Mutating a minibinder against a RimJ/RimL family N-acetyltransferase

Target, a RimJ/RimL family protein N-acetyltransferase from Actinomycetota: MTLALPTPAVLTDAVVRLEPLTPAHVADLFFASGKDDELWQWMPAATPRTEDDMARIVRSLVDNPARVPYAVIHEGRAIGSTSFCDVPGFDLSVEIGWTWYGRAYWRTAVNTSCKVLLIDHVFGGHEHNRVLLKTDDRNTRSQRAIARIGGVHEATLRRHRPRPDGTWRDTVCFGILREEWPAHRARLTGR

Starting binder: MDIYDLFTDEQLEKVKKAFENEMDVLFGFPGGEKVMKKKFSDKEISKLFYRFLYKMRYYYLKFR

Folding the sequences together gives this model.
Amino acid sequence: MTLALPTPAVLTDAVVRLEPLTPAHVADLFFASGKDDELWQWMPAATPRTEDDMARIVRSLVDNPARVPYAVIHEGRAIGSTSFCDVPGFDLSVEIGWTWYGRAYWRTAVNTSCKVLLIDHVFGGHEHNRVLLKTDDRNTRSQRAIARIGGVHEATLRRHRPRPDGTWRDTVCFGILREEWPAHRARLTGR
Amino acid sequence: MDIYDLFTDEQLEKVKKAFENEMDVLFGFPGGEKVMKKKFSDKEISKLFYRFLYKMRYYYLKFR
């Protein structure tokens, strides 16, 4: 059984609008994050130094059939990106990944809003029973953010993939189950 | 049986091009393939391509 990726729909709340990623977002995304080595060290991409570099990143995401990439719109500008990523096979699972926001938006409501919108879309409109989130073992900020959303640590994959600097990344994996989400959602949105 | 045997040469070329694009993004624009070959052994590169091919198989296989 092959489970389809979630449908690419515009998702919105009071904080953000998630819309399908396109080349029209390139200038905004580069403005938000270009040349920022501290941000891009955690991403599976070299730091974009030009708008053309960002355009290549955007095209890579848009052209990959195993992803549903979004631009994160906040106050009328694209300030980050996040994606559904395919988890092949029988797992009834989808990954939320390829996520970054311009550093100005760290420690704001942006990440929580994005995760609530994406996870609601999955569990509210599709048959998936599990959402996966992964991050670098050195990225403690991301690990804490995932745990706060309700992610439960499941594994550490040693030498999982290369980093842009040529070292090998250990990847920390978290899962959220369909039946766990209502309680987490209430905690994140009703407090 | 070798996963490569599931693909036509044309399908493999499409997957190879997609892999090269991913490596350009990962290691630098353009020229990521050259950086990859400098930083990784042929064996490591083959394993990275094998994992990519396995992950993407549904999207490139139609018939054997």
């Amino acid at each position: 059984m092959t489970l389809a990726l979630p449908t690419p729909a515009v998702l919105t709340d009071a904080v953000v609008r998630l819309e399908p990623l396109t080349p029209a977002h390139v200038a905004d995304l580069f403005f938000a994050s270009g040349k920022d080595d501290e941000l891009w060290q955690w991403m599976p991409a070299a730091t974009p130094r030009t708008e053309d570099d960002m355009a290549r990143i955007v095209r890579s995401l848009v052209d990959n059939p195993a992803r549903v990439p979004y631009a994160v719109i906040h106050e009328g500008r694209a300030i980050g990106s996040t994606s559904f990523c395919d988890v092949p096979g029988f797992d009834l699972s989808v990954e939320i990944g390829w996520t970054w926001y311009g550093r100005a938006y760290w420690r704001t409501a942006v990440n929580t809003s994005c995760k609530v919108l994406l996870i609601d879309h999955v569990f509210g409109g599709h048959e998936h029973n599990r959402v996966l989130l992964k991050t670098d073992d050195r990225n403690t900020r991301s690990q804490r953010a995932i745990a706060r959303i309700g992610g439960v640590h499941e594994a550490t994959l040693r030498r999982h993939r290369p980093r842009p600097d040529g070292t090998w990344r250990d990847t920390v994996c978290f899962g959220i189950l369909r039946e766990e989400w209502p309680a987490h959602r209430a905690r994140l949105t009703g407090r | 049986m070798d996963i490569y045997d599931l693909f036509t040469d044309e399908q493999l070329e499409k997957v190879k091009k997609a892999f090269e694009n991913e490596m350009d993004v990962l290691f630098g624009f353009p020229g990521g393939e050259k950086v990859m070959k400098k930083k990784f052994s042929d064996k490591e590169i083959s394993k990275l391509f094998y994992r990519f091919l396995y992950k993407m198989r549904y999207y490139y296989l139609k018939f054997r």

All structures and binding effects here are computed, and none is measured.

Step 1. L26→P, F29→Y, P30→E and F40→Y give a binder predicted to be far looser than the parent, here the starting design. No reliable pose emerges. In the parent, L26 rests on target P44, P162 and P164, and its backbone hydrogen-bonds to that of target A46. Proline lacks an amide hydrogen and strains helices, making it a plausible culprit, though the mutations are not tested separately.

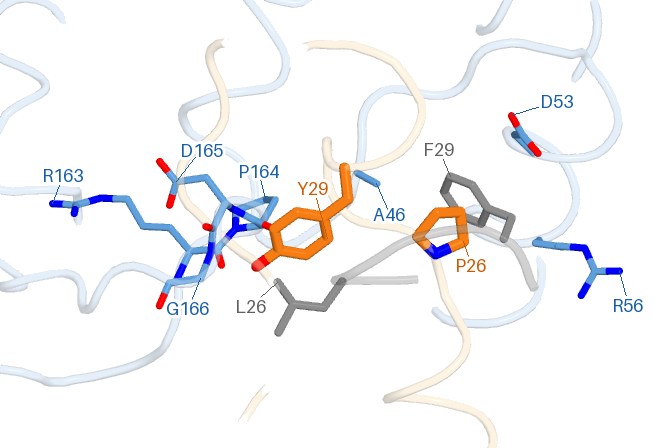
L26→P and F29→Y laid onto the parent's pose near target A46, D53, R56 and P164, with old side chains gray, new ones orange and target residues blue. Throughout, dashed lines are the polar contacts of just the one model drawn; a bond that most other predictions lack is treated as absent in the text.

Step 2. In the model, F27→I, F29→Y, L48→Q and Y59→F appear to compromise binding, and the pose is uncertain. The parent's F27 and L48 both lie against target P162, while its Y59 hydrogen-bonds to target D86. Glutamine puts a polar group on a nonpolar patch and phenylalanine lacks the hydroxyl for that bond; either could contribute.

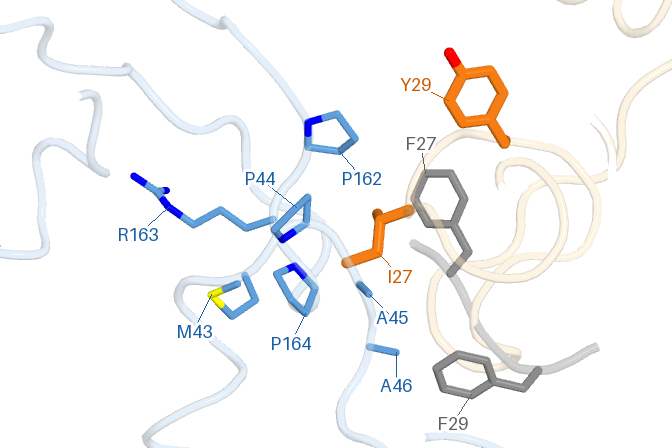
F27→I and F29→Y near target P44, A46, P162 and P164.

Step 3. The predicted affinity of the F29→Y, F40→I, Y58→W and Y59→K variant comes out far behind the parent's, with no dependable pose. Binder Y58 only grazes the target, but F40 covers target P162, G166 and W168, and Y59 covers target P65, A66 and D86. Losing both rings probably matters, since flat aromatic faces stack well on proline.

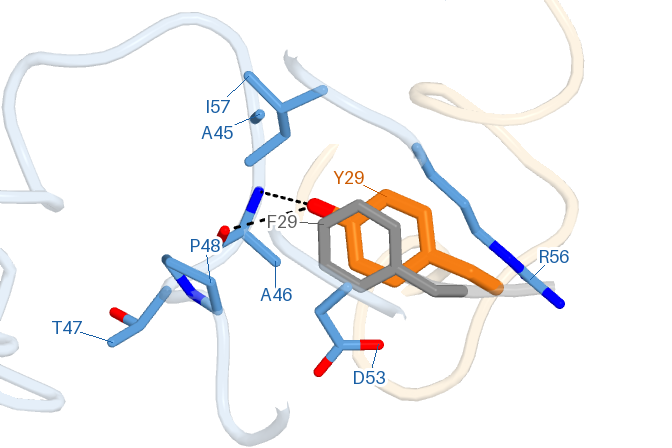
F29→Y beside target A46, D53, R56 and I57.

Step 4. With F40→Y and R51→W, the binder is predicted to be looser than the parent. Y40 keeps the old ring's packing and adds a hydrogen bond to the backbone of target G166. Binder W51, however, makes no lasting contact, whereas R51 hydrogen-bonds to the backbone of target H160. The contacts point to position 51 as the likelier cost.

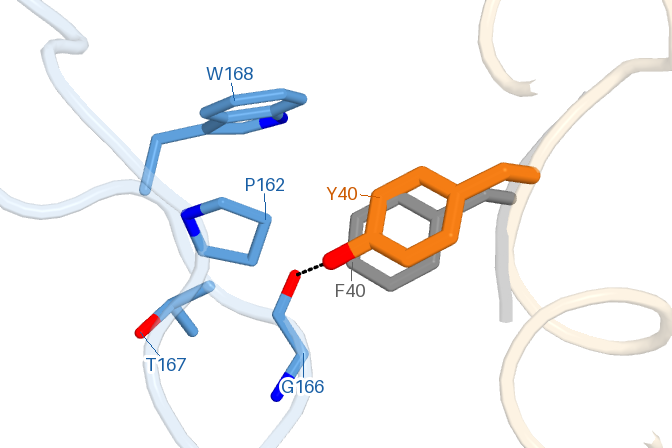
F40→Y with target P162, G166, T167 and W168.

Step 5. By the calculation, F40→P and Y59→F appear to weaken binding, and the binder cannot be placed with confidence. Proline cannot supply the broad face that binder F40 lays against target W168, and F59 cannot hydrogen-bond to target D86. Their shares of the loss remain unresolved.

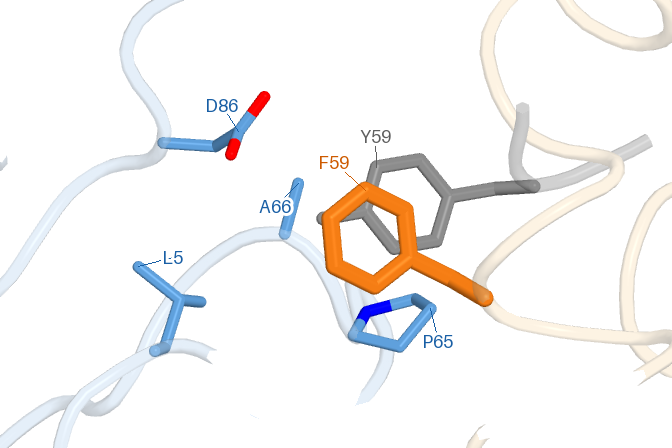
Y59→F with target L5, P65, A66 and D86.

Step 6. Set against the parent, the Q11→E, K47→R, Y58→P and K62→S variant comes out ahead in predicted affinity and becomes the new parent. None of the new side chains holds a steady target contact, and Y58's light touch on target T2 disappears. Binder K55 now meets target P88. Proline at 58 may reshape the end of the third helix, but the contacts do little to explain the gain.

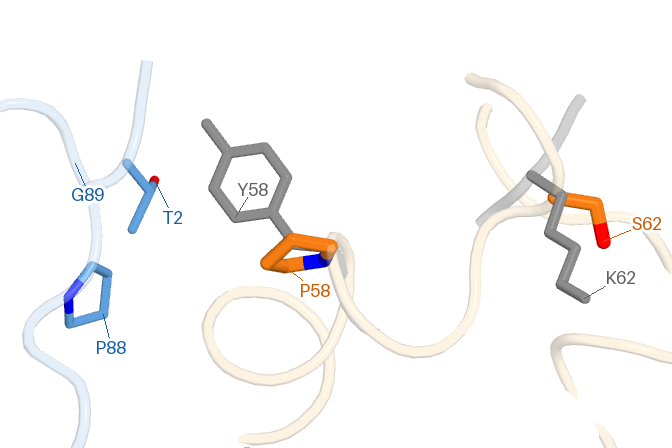
Y58→P and K62→S near target T2, P88 and G89.

Step 7. E22→H, R51→G, M56→K and Y59→L yield a binder expected to be much looser than the parent, without a trustworthy pose. The parent's E22 forms a salt bridge with target R67 and hydrogen-bonds to target S60 and N64; histidine lacks its negative charge. Also replaced are the binder side chains that engage target H160 (R51), P65 (M56 and Y59) and D86 (Y59), so no single cause stands out.

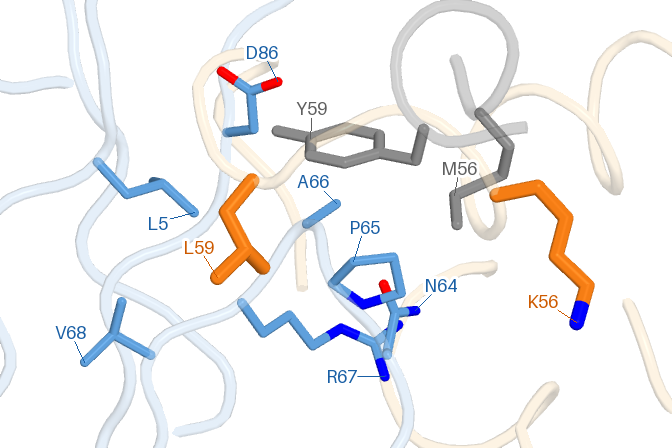
Y59→L and M56→K laid onto the parent's pose near target P65, A66, R67 and D86.

Step 8. In the prediction, L26→V and F29→I appear to compromise binding severely, leaving the pose unresolved. Both new side chains are hydrophobic but branch close to the backbone. Valine may be too short to span target P44, P162 and P164 as L26 does, and isoleucine may sit awkwardly where F29 meets target A46, D53, R56 and I57.

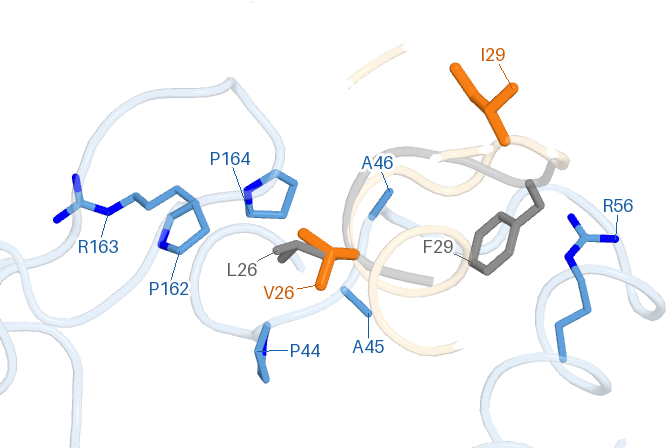
L26→V and F29→I among target P44, A46, R56, P162 and P164.

Step 9. The computed affinity of the G28→W, L48→F, K55→E and M56→L variant falls far behind the parent's, and no convincing pose is found. Binder G28 sits just off target A46, where tryptophan may have no room, and a ring at 48 may crowd target P162 and W168. Replacing binder K55 removes a like charge near target R161, but any benefit is hidden.

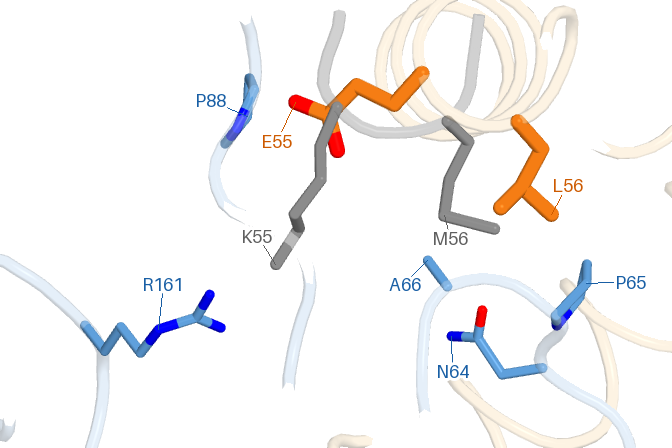
M56→L and K55→E near target P65, A66, P88 and R161.

Step 10. R47→K and Y59→V leave a binder predicted to be far looser than the parent. V59 still touches target P65 and A66 but loses both packing and the hydrogen bond with target D86. Binder E44, R51 and K55 also lose contacts, with target W168, H160 and P88 respectively. Neither residue at 47 engages the target steadily, which suggests that the tyrosine helps seat the third helix.

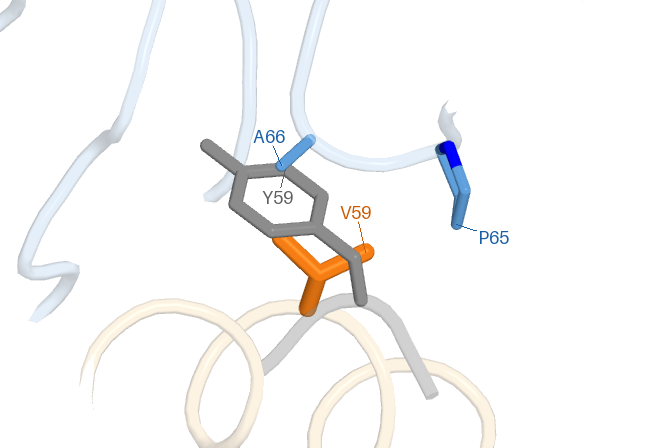
Y59→V beside target P65 and A66, with the old binder laid onto the new pose.

Step 11. As modelled, L26→V, P30→Y, F40→I and L48→T appear to weaken binding greatly. The pose shifts. Y30 reaches target A46, P48, D53, R56 and I57, hydrogen-bonding to the A46 backbone. Meanwhile binder V26 only brushes target P44, I40 and T48 lose their hold, and F27 leaves target P162 and P164. The new contacts seem unable to replace the grip around target P162 and W168.

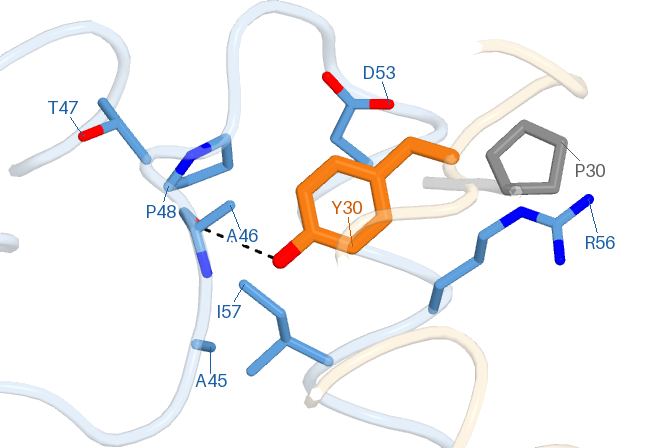
P30→Y with target A46, P48, D53, R56 and I57.

Step 12. The predicted affinity of the F29→G and R51→E variant comes out far ahead, making it the new parent. Binder R51 engages target H160 but sits near the like-charged R161; E51 turns that repulsion into a salt bridge. G29 gives up the ring's packing and only grazes target R56, which binder V25 now contacts. Binder E44 gains a hydrogen bond to target W168, while F27 leaves target P162. Charge pairing is an attractive explanation, though glycine may also let the binder's loop settle.

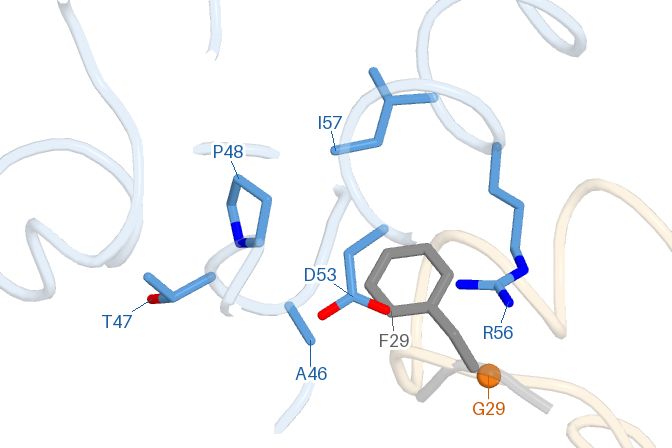
F29→G near target A46, D53, R56 and I57.

Step 13. A18→L and K55→T give a binder predicted to be tighter than the parent, and both are carried forward. L18 reaches target D63, where alanine makes no lasting contact. T55 keeps the packing on target P88 without lysine's positive charge near target R67. Added surface and reduced repulsion may both help, although binder R47 now lies near the like-charged target R161.

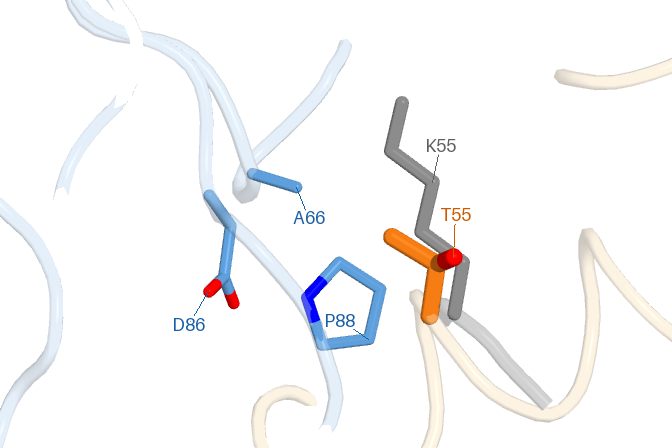
K55→T with target A66, D86 and P88.

Step 14. According to the model, N21→D and F63→E appear to be neutral, so the parent stays. Binder N21 only skims target S60 and D63; D21 forms a salt bridge with target R59 but lies close to the negative D63, effects that may cancel. Binder E22 trades its hydrogen bond from target S60 to N64. Binder position 63 has no steady contact either way.

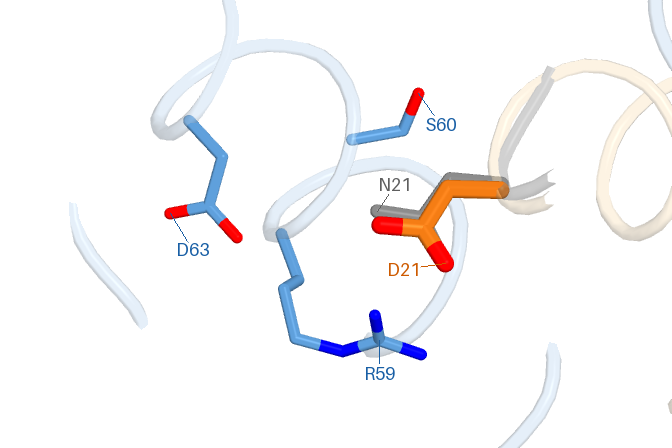
N21→D with target R59, S60 and D63.

Step 15. The modelled affinity of the F27→L, P30→Y, R47→S and L48→F variant comes out far behind the parent's. Y30 again packs and hydrogen-bonds around target A46 and R56, but L27 loses target P164 and F48 loses target P162 and W168. The parent's R47 by now hydrogen-bonds to the backbone of target R159 and H160 and lies on W168; serine does neither. Losses along this stretch probably outweigh what tyrosine adds.

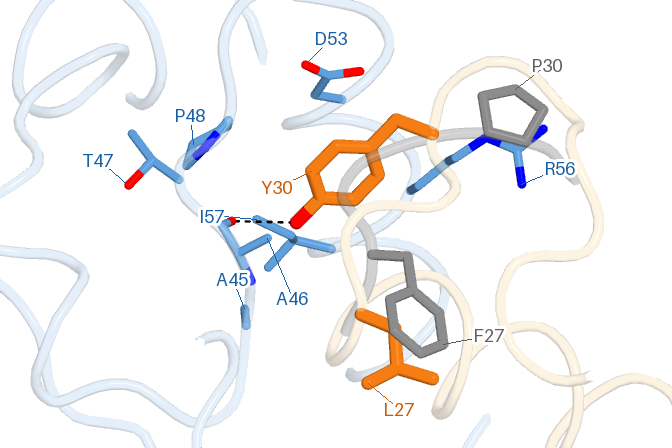
P30→Y and F27→L near target A46, D53, R56 and I57, with the old binder laid onto the new pose.

Step 16. With E22→F, F27→W, K39→Y and T55→L, the binder is expected to be far looser than the parent, and its placement is uncertain. Phenylalanine cannot reproduce E22's salt bridge with target R67 or its hydrogen bond to target S60. The other mutations add bulk against target P164, G166 and P88, respectively, and could cause crowding.

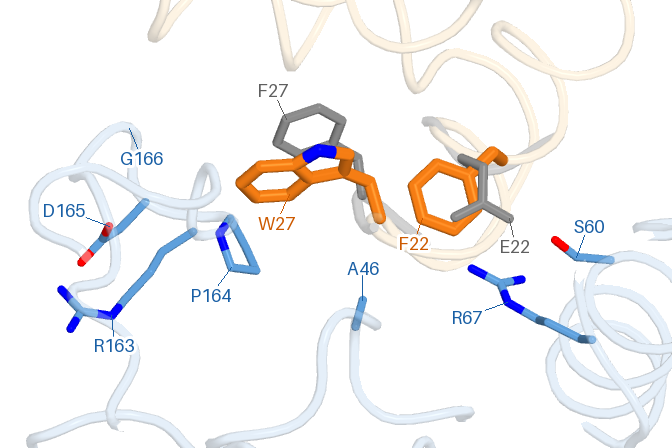
E22→F and F27→W laid onto the parent's pose near target A46, S60, R67 and P164.

Step 17. In the calculation, Y4→R and M36→L appear to leave binding unchanged, and neither is kept. Binder position 4 has no steady target contact before or after, and L36 gives up only methionine's faint touch on target P162. Both positions seem peripheral.

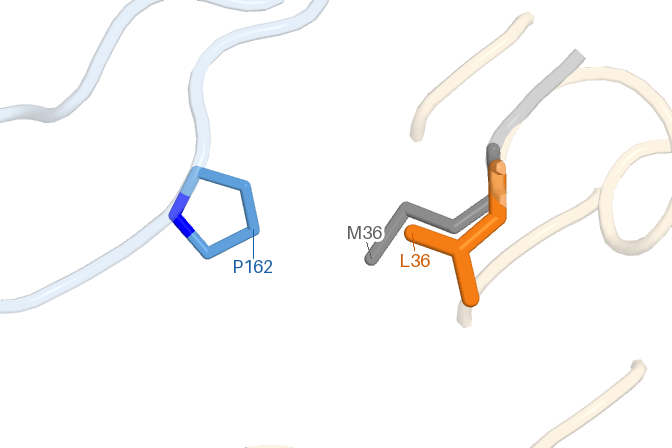
M36→L near target P162.

Step 18. The predicted affinity of the N21→D and M36→L variant comes out even with the parent's, which is retained. D21 again sits near target D63, this time without the salt bridge to target R59, while binder E22 gains a hydrogen bond to target N64. L36 stays clear of the target. With or without that bridge, aspartate at 21 shows no computed advantage.

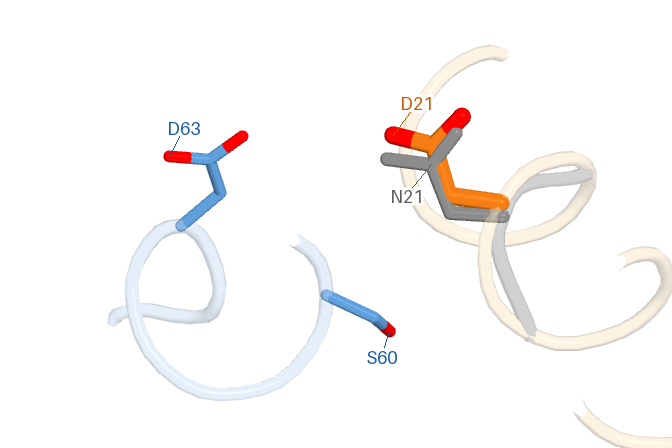
N21→D with target S60 and D63.

The best design is the one from step 13, carrying Q11→E, A18→L, F29→G, K47→R, R51→E, K55→T, Y58→P and K62→S. It is predicted to bind far better than the start, with a confidently modelled interface.

Final binder: MDIYDLFTDEELEKVKKLFENEMDVLFGGPGGEKVMKKKFSDKEISRLFYEFLYTMRPYYLSFR

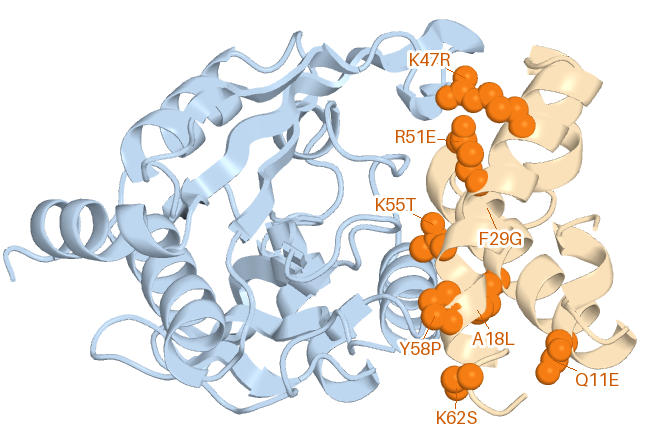
The whole final complex, with the target pale blue, the binder pale orange and side chains that differ from the start as orange spheres.

The predictions favor a binder that grips the target's R159 to W168 stretch with well-fitted nonpolar groups: leucine at binder positions 26 and 48, and phenylalanine at 27 and 40, covering target P162, P164 and W168. Binder V25 and L26 also pair their backbone with target A46. On the target's P65, A66 and D86 patch, the favored residue is tyrosine at 59, offering both a ring and a hydroxyl, with M56 alongside.

Around this core, the predictions favor acids facing target arginines, with binder E22 at R67 and E51 at R161. They also favor a small neutral residue at binder position 55 against target P88, leucine at 18 against target D63, and glycine at 29. Binder R47 appears useful for its backbone hydrogen bonds and packing despite the positive charge nearby.

The modelled results argue against shortening the nonpolar anchors, replacing binder Y59 or E22, or trading the grip on target P162 and W168 for contacts through a tyrosine at binder position 30. Binder positions 4, 21, 36 and 63 look tolerant of the changes tried. Every step combines mutations, so these preferences for individual residues remain inferences.